# A minibinder against L-2-amino-thiazoline-4-carboxylic acid hydrolase

The target was L-2-amino-thiazoline-4-carboxylic acid hydrolase from Desulfobacterales, or possibly one domain of that protein.

Target sequence: MEQAIPIEECAKQRLQVLVYAFTLFTKNLMEEGVDREKVKRASDKVWTIMGGLAAEQMKPLFGESITIASLEQVGAIAEQVHGIEVKRETSESGIRTEFIECPWQKATTELNVPKDWRFCATGHVAFTETLFKGLNPKSSYKLTKAMPDGDQICEGITSV

Starting minibinder, 85 residues: SLFEKFSPEDQELVLKVAEFVKNGGSPEAPEIASEVMKNAKGASPDVLKEMLERLEKGANESPMPSIRLLALIHRVKVILEEKLQ

Co-folded model of the target and the binder:
């Protein structure tokens, strides 16, 4: 049976549906008067849990010796899965990641989510830090620039 | 086919990939994924290409390929690229 819509386009649409659903759910909780800090903590907890699940799934593929080069691949896989476009500079001292396109940032803008209600930056850190530490406890991830904070791009720094 | 000309050890590796893909690369098969990765570094480019064909077919046929399957594809591609330099 021939597919009416290409598989790659279906995957993009599934991602957009889920990103919009998550974004609208948190926005609507805020509009219903749920305490901001409770919604933020719940959102960050979602991403912490998701980061741990990703680490568990990826761990058999990287073995015990997790290097900076390994974390580069882990990051690349996670970014592709989440539809995030990046530019990356890797050295012996760490990884600098510049985030070019982010579906969550776009969704909050398109859906007119007030800036105070945007938790994508802290959720991103929760996911990525949990994923990397799940593979190498000595790793560190830090978001040094964030568009919700007024920066022109989001920028992350990974070290071991 | 090229598969028929592989050694028994290499045939077994490709068949483990097929077993992994059959389960959608689910969390239920971490041992298969670990075993495939353990043996992939020593595999020839032809064996790695055969593995990728099966992995990519499985990912394309699944409505929800697991992150483990997608990660395995990425890792095997990296190994293949290193061997082809």
């Amino acid at each position: 049976m021939e597919q009416a819509i290409p598989i790659e386009e279906c995957a993009k649409q599934r991602l957009q549906v889920l990103v919009y659903a998550f974004t609208l759910f948190t926005k609507n909780l805020m509009e219903e008067g749920v305490d901001r800090e409770k919604v933020k903590r719940a959102s960050d907890k979602v991403w912490t849990i998701m980061g741990g699940l990703a680490a568990e799934q990826m761990k058999p593929l990287f073995g015990e010796s997790i290097t900076i080069a390994s974390l580069e691949q882990v990051g690349a896989i996670a970014e592709q899965v989440h539809g995030i476009e990046v530019k990356r500079e890797t050295s012996e001292s760490g990884i600098r990641t510049e985030f070019i396109e982010c579906p969550w940032q776009k969704a909050t803008t398109e859906l007119n989510v007030p800036k105070d209600w945007r938790f994508c930056a802290t959720g991103h850190v929760a996911f990525t830090e949990t994923l990397f530490k799940g593979l190498n406890p000595k790793s560190s991830y830090k978001l040094t620039k964030a568009m919700p904070d007024g920066d022109q791009i989001c920028e992350g720094i990974t070290s071991v | 086919s090229l598969f028929e000309k592989f050694s028994p050890e290499d045939q077994e590796l490709v068949l483990k990939v097929a077993e992994f893909v059959k389960n959608g690369g689910s969390p239920e098969a971490p041992e298969i994924a670990s075993e495939v990765m353990k043996n992939a570094k020593g595999a020839s480019p032809d064996v790695l290409k055969e593995m990728l064909e099966r992995l990519e077919k499985g990912a394309n046929e699944s409505p929800m390929p697991s992150i483990r399957l997608l990660a395995l594809i990425h890792r095997v591609k990296v190994i293949l690229e290193e061997k082809l330099q």

The site was mostly helical. Target residues A54, M58, L61, I77 and V81, with F62 in a loop, offered nonpolar surface, while R14, E56, Q57 and Q73 supplied polar groups. The binder met this site chiefly through its fourth helix, with further contacts from M37 in its second helix and P63 in a loop. All structures and shifts in binding described here were computed, and none was checked by experiment.

Each mutant carried one change and was compared with the template, meaning the best design up to that point.

## Around target L61 and F62

The M37I change replaced a binder methionine that rested against target L61. The mutant ranked lower than the template. Isoleucine still reached L61, and binder P30, A33 and S34 gained contacts with target P60 or L61, but binder R68 lost its hydrogen bond to the backbone of target E56. The shorter, β-branched side chain may have shifted how the binder sat.

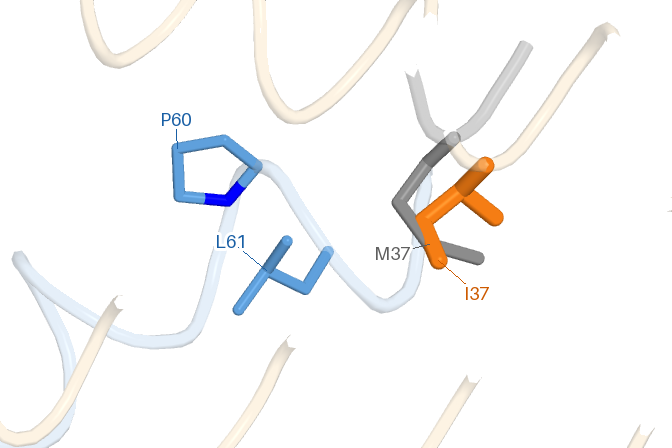
Binder change M37I beside target P60 and L61, with the old side chain in gray, the new one in orange and target residues in blue. Each close-up shows one of several predicted models, with close polar atoms joined by dashes; the discussion ignores those that don't recur across predictions.

Binder R75 formed hydrogen bonds with target Q73 and the backbone of L61, and also lay against F62. Changing it to tryptophan, R75W, was predicted to destabilize the complex. The ring packed against target F62, S70 and Q73 but made neither hydrogen bond, and among other shifts binder A71 lost contact with target I77. The added packing apparently could not make up for arginine's polar interactions.

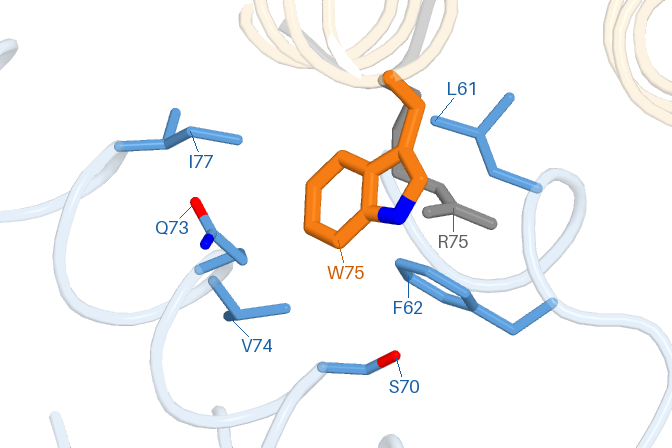
Binder change R75W with target L61, F62, S70 and Q73.

M37F put an aromatic ring in place of the binder methionine touching target L61. This mutant was inferior by the score, so the starting design remained the template. Phenylalanine kept the L61 contact and binder S34 gained one with target P60, which left the decline unexplained. Taken with M37I, it suggested that flexible methionine fitted here better than stiffer nonpolar side chains.

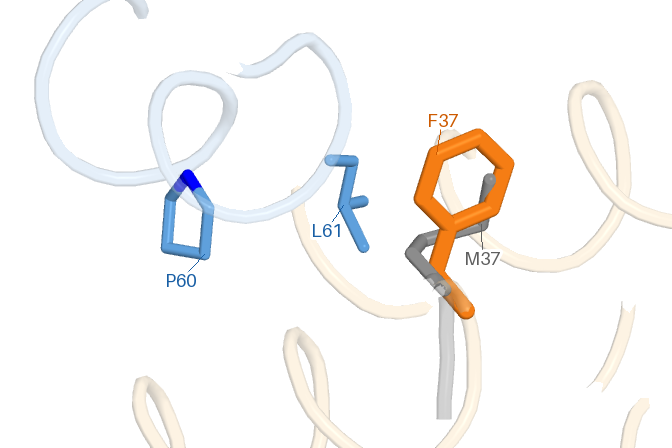
Binder change M37F near target P60 and L61.

## Along the binder's fourth helix

I67L exchanged isomers at a binder position that contacted target A54, Q57, M58 and V81. The mutant was expected to be a stronger binder and became the template. Leucine retained A54, Q57 and M58 but no longer packed against V81, so a wider set of contacts was not the cause. Leucine generally suits a helix better than isoleucine does, and its shape may also have fitted this patch with less strain.

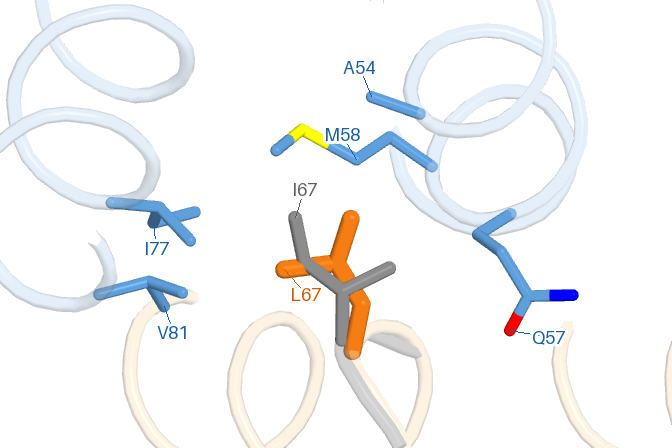
Binder change I67L among target A54, Q57, M58, I77 and V81.

Binder H74, which lay against target Q73 and I77, was then changed to tyrosine. H74Y ranked higher and was carried forward with I67L. The tyrosine kept both partners and extended to target A76. Elsewhere, binder P30 came against target P60, while the backbone of binder P63 lost its hydrogen bond to target R14. The larger ring probably covered more of the target helix, enough to outweigh that loss.

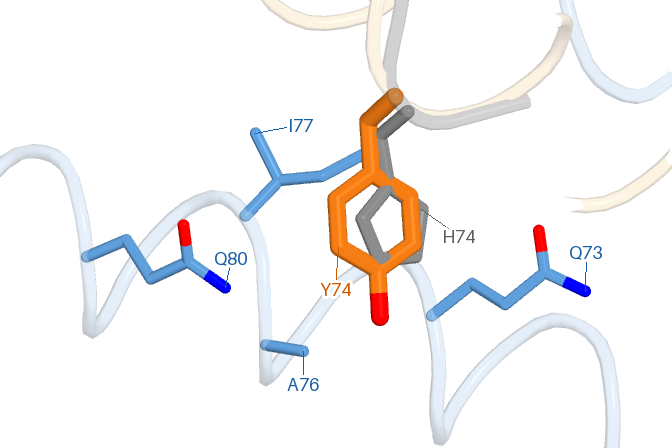
Binder change H74Y alongside target Q73, A76, I77 and Q80.

## The margins of the interface and beyond

E31K reversed the charge of a residue in the binder's second helix that had no lasting contact with the target. The change was predicted to stabilize the complex, and it joined I67L and H74Y in the template. Lysine found no regular partner either, so the contacts did not explain the gain. Longer-range electrostatics or an effect on the binder's own helix were possible causes.

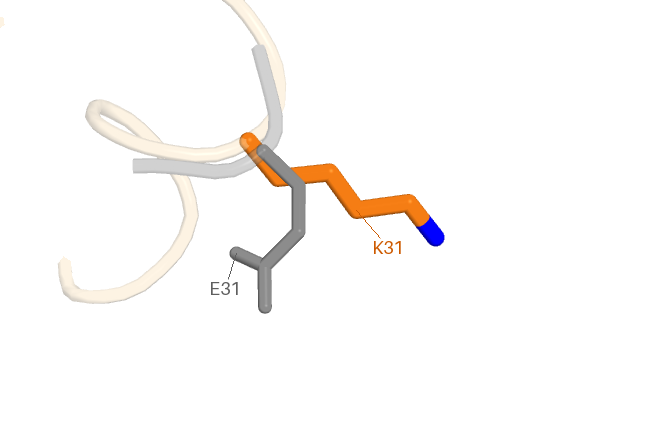
Binder change E31K, with no target residue near enough to be drawn.

G24Q added a side chain to a binder loop glycine that stood clear of the target. The mutant ranked about level with the template and was not kept. Glutamine also stayed clear, and although binder S34 lost its contact with target P60, that loss seemed to matter little.

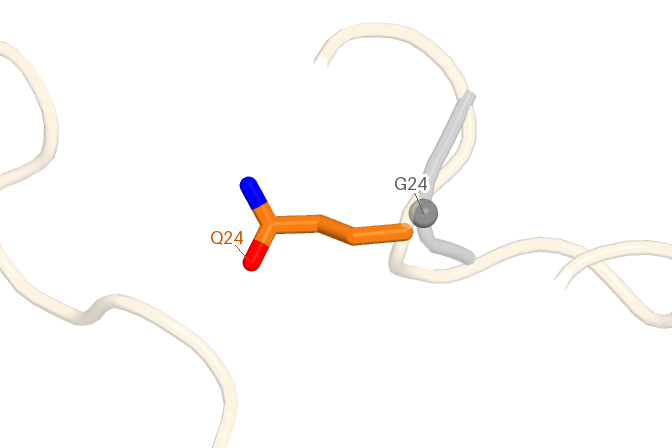
Binder change G24Q, too far from the target for any of its residues to appear.

Near the binder's amino terminus, L2N made a polar residue of a leucine that did not engage the target. Predicted binding was essentially unchanged, and the template stood. Asparagine likewise made no sustained contact, suggesting that the interface did not depend on nonpolar character here.

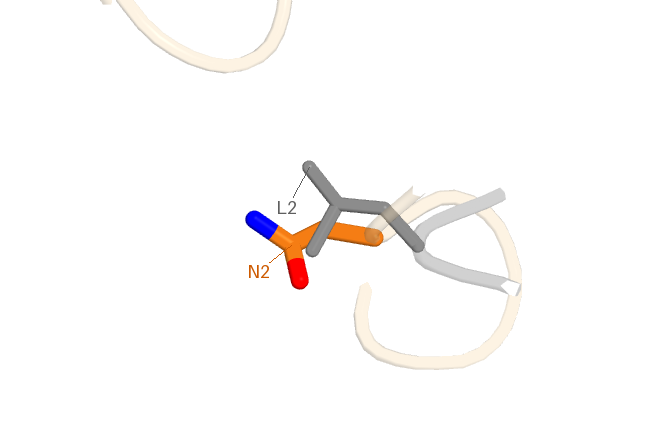
Binder change L2N, with no target residue within drawing range.

G25N altered another binder loop glycine with no regular target partner. The mutant was neither superior nor inferior by the score and was set aside. Asparagine gained no contact, and the loop appeared to accept a polar side chain here as it had at position 24.

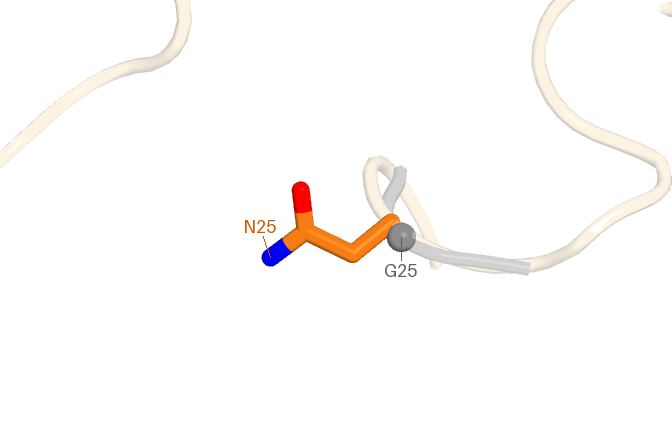
Binder change G25N, with no target residue close enough to show.

Binder N60, in the third helix, only grazed target I7. Shortening it to serine, N60S, left the ranking much as it was, and the template was retained. Serine had no persistent contact with the target, so the original touch had probably contributed little.

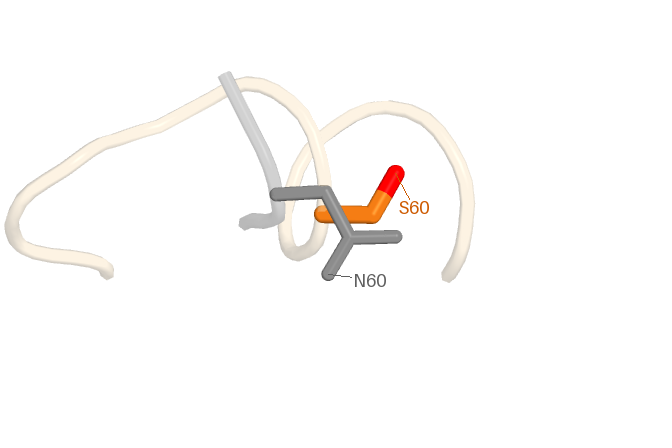
Binder change N60S, without any target residue near enough to include.

## The second helix opposite target P60 and L61

A33F placed a large ring where a binder alanine had lightly brushed target L61. The mutant ranked far lower and was discarded. No reliable arrangement of the complex emerged, so its contacts could not be described. A plausible inference was that phenylalanine had too little room, whether against the target or within the binder. A faint contact need not mean that there is space to fill.

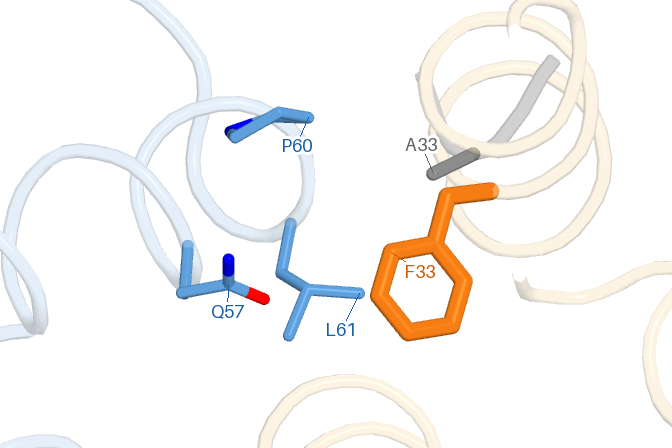
Binder change A33F with target Q57, P60 and L61.

The neighboring binder residue, S34, sat against target P60, and S34A removed its hydroxyl group. The mutant was expected to bind about as well as the template, which stayed in place. Alanine preserved the P60 contact, implying that the hydroxyl was dispensable against the nonpolar proline ring.

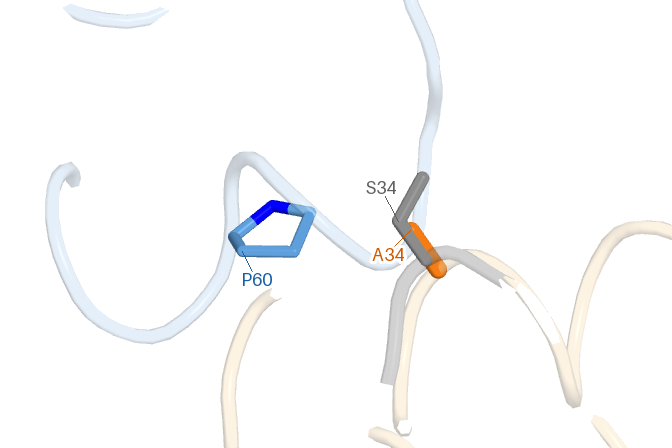
Binder change S34A next to target P60.

S34Q instead replaced that serine, and its contact with target P60, with a longer polar side chain. The predicted stability of the complex hardly moved, and the change was not adopted. Glutamine only skimmed P60. Together with S34A, this suggested a tolerant position where close packing added little.

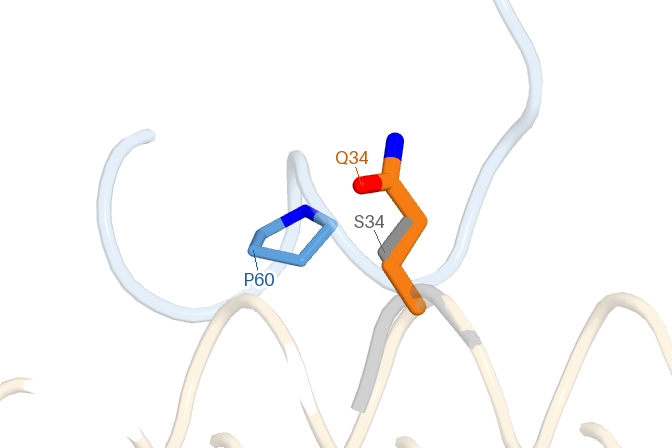
Binder change S34Q opposite target P60.

## Between target F62 and I77

R75A cut back the binder arginine that touched target F62 and made hydrogen bonds to target Q73 and the L61 backbone. The result was expected to be a weaker binder, so arginine was kept. Alanine made only a glancing contact with Q73. Since both a small replacement and bulky tryptophan had lost the hydrogen bonds and ranked lower, arginine's combination of reach and donor groups was the likely advantage.

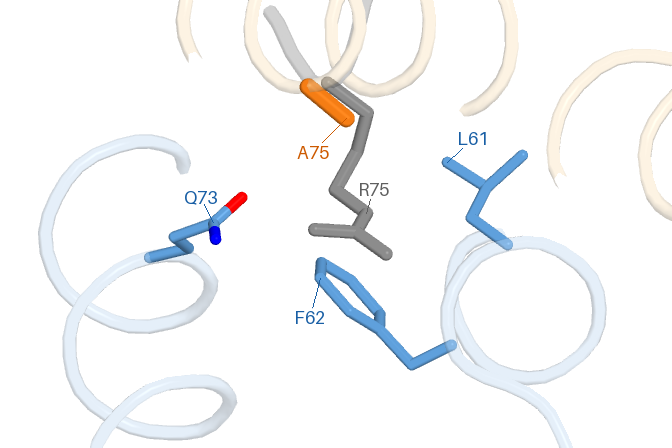
Binder change R75A facing target L61, F62 and Q73.

A71L enlarged a binder alanine that nestled against target I77. The mutant was far inferior by the score and was not carried forward. Leucine contacted target M58, L61, F62 and I77, and binder L67 and R75 gained packing with target V81 and L61, respectively. However, binder R68 lost a backbone hydrogen bond to target Q57, and binder V78 parted from target Q73. The extra bulk probably acted as a wedge, unsettling a helix that alanine had allowed to lie close.

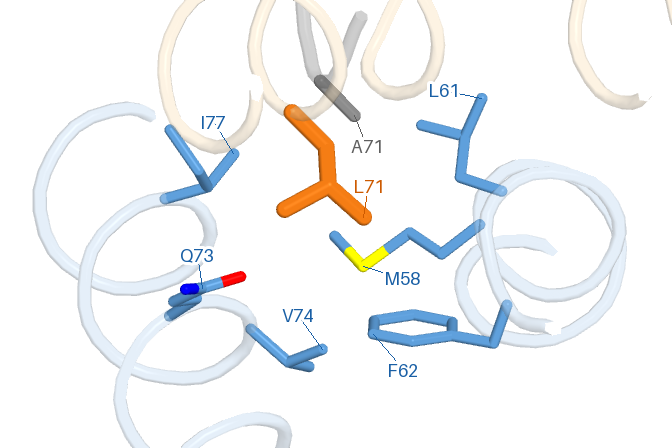
Binder change A71L among target M58, L61, F62 and I77.

## The interface as a whole

The best design combined I67L, H74Y and E31K. It ranked far higher than the starting design, and its interface was predicted with confidence.

Final sequence: SLFEKFSPEDQELVLKVAEFVKNGGSPEAPKIASEVMKNAKGASPDVLKEMLERLEKGANESPMPSLRLLALIYRVKVILEEKLQ

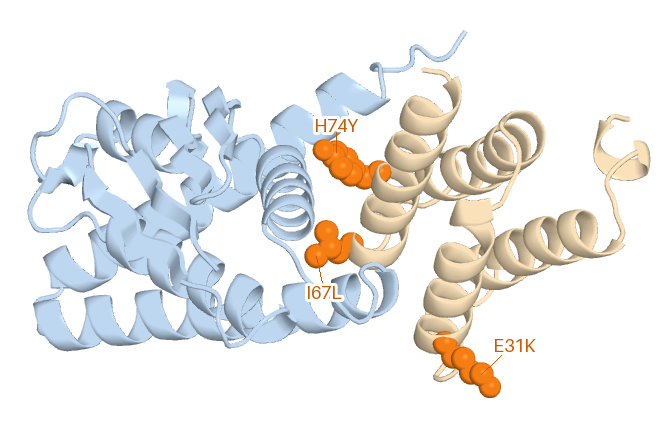
The whole final complex, with the target in pale blue, the binder in pale orange and the side chains from E31K, I67L and H74Y as orange spheres.

The predictions favored an interface carried by the binder's fourth helix. They preferred leucine at 67 against target A54, Q57 and M58, a small alanine at 71 against I77, and tyrosine at 74 across Q73, A76 and I77. At 75 they favored arginine, long enough to link target Q73 with the L61 backbone. Binder R68 formed hydrogen bonds with target E56 and Q57 and a salt bridge with E56, while binder L72 and V78 covered target L61 and Q73, although these positions were never varied.

In the binder's second helix, the predictions favored flexible methionine at 37, alanine at 33 and lysine over glutamate at 31, the last without any steady target contact. They were indifferent to the changes tried at binder positions 2, 24, 25, 34 and 60. They argued against stiffer side chains at 37, against giving up the hydrogen bonds at 75 and, most strongly, against added bulk at 33 or 71.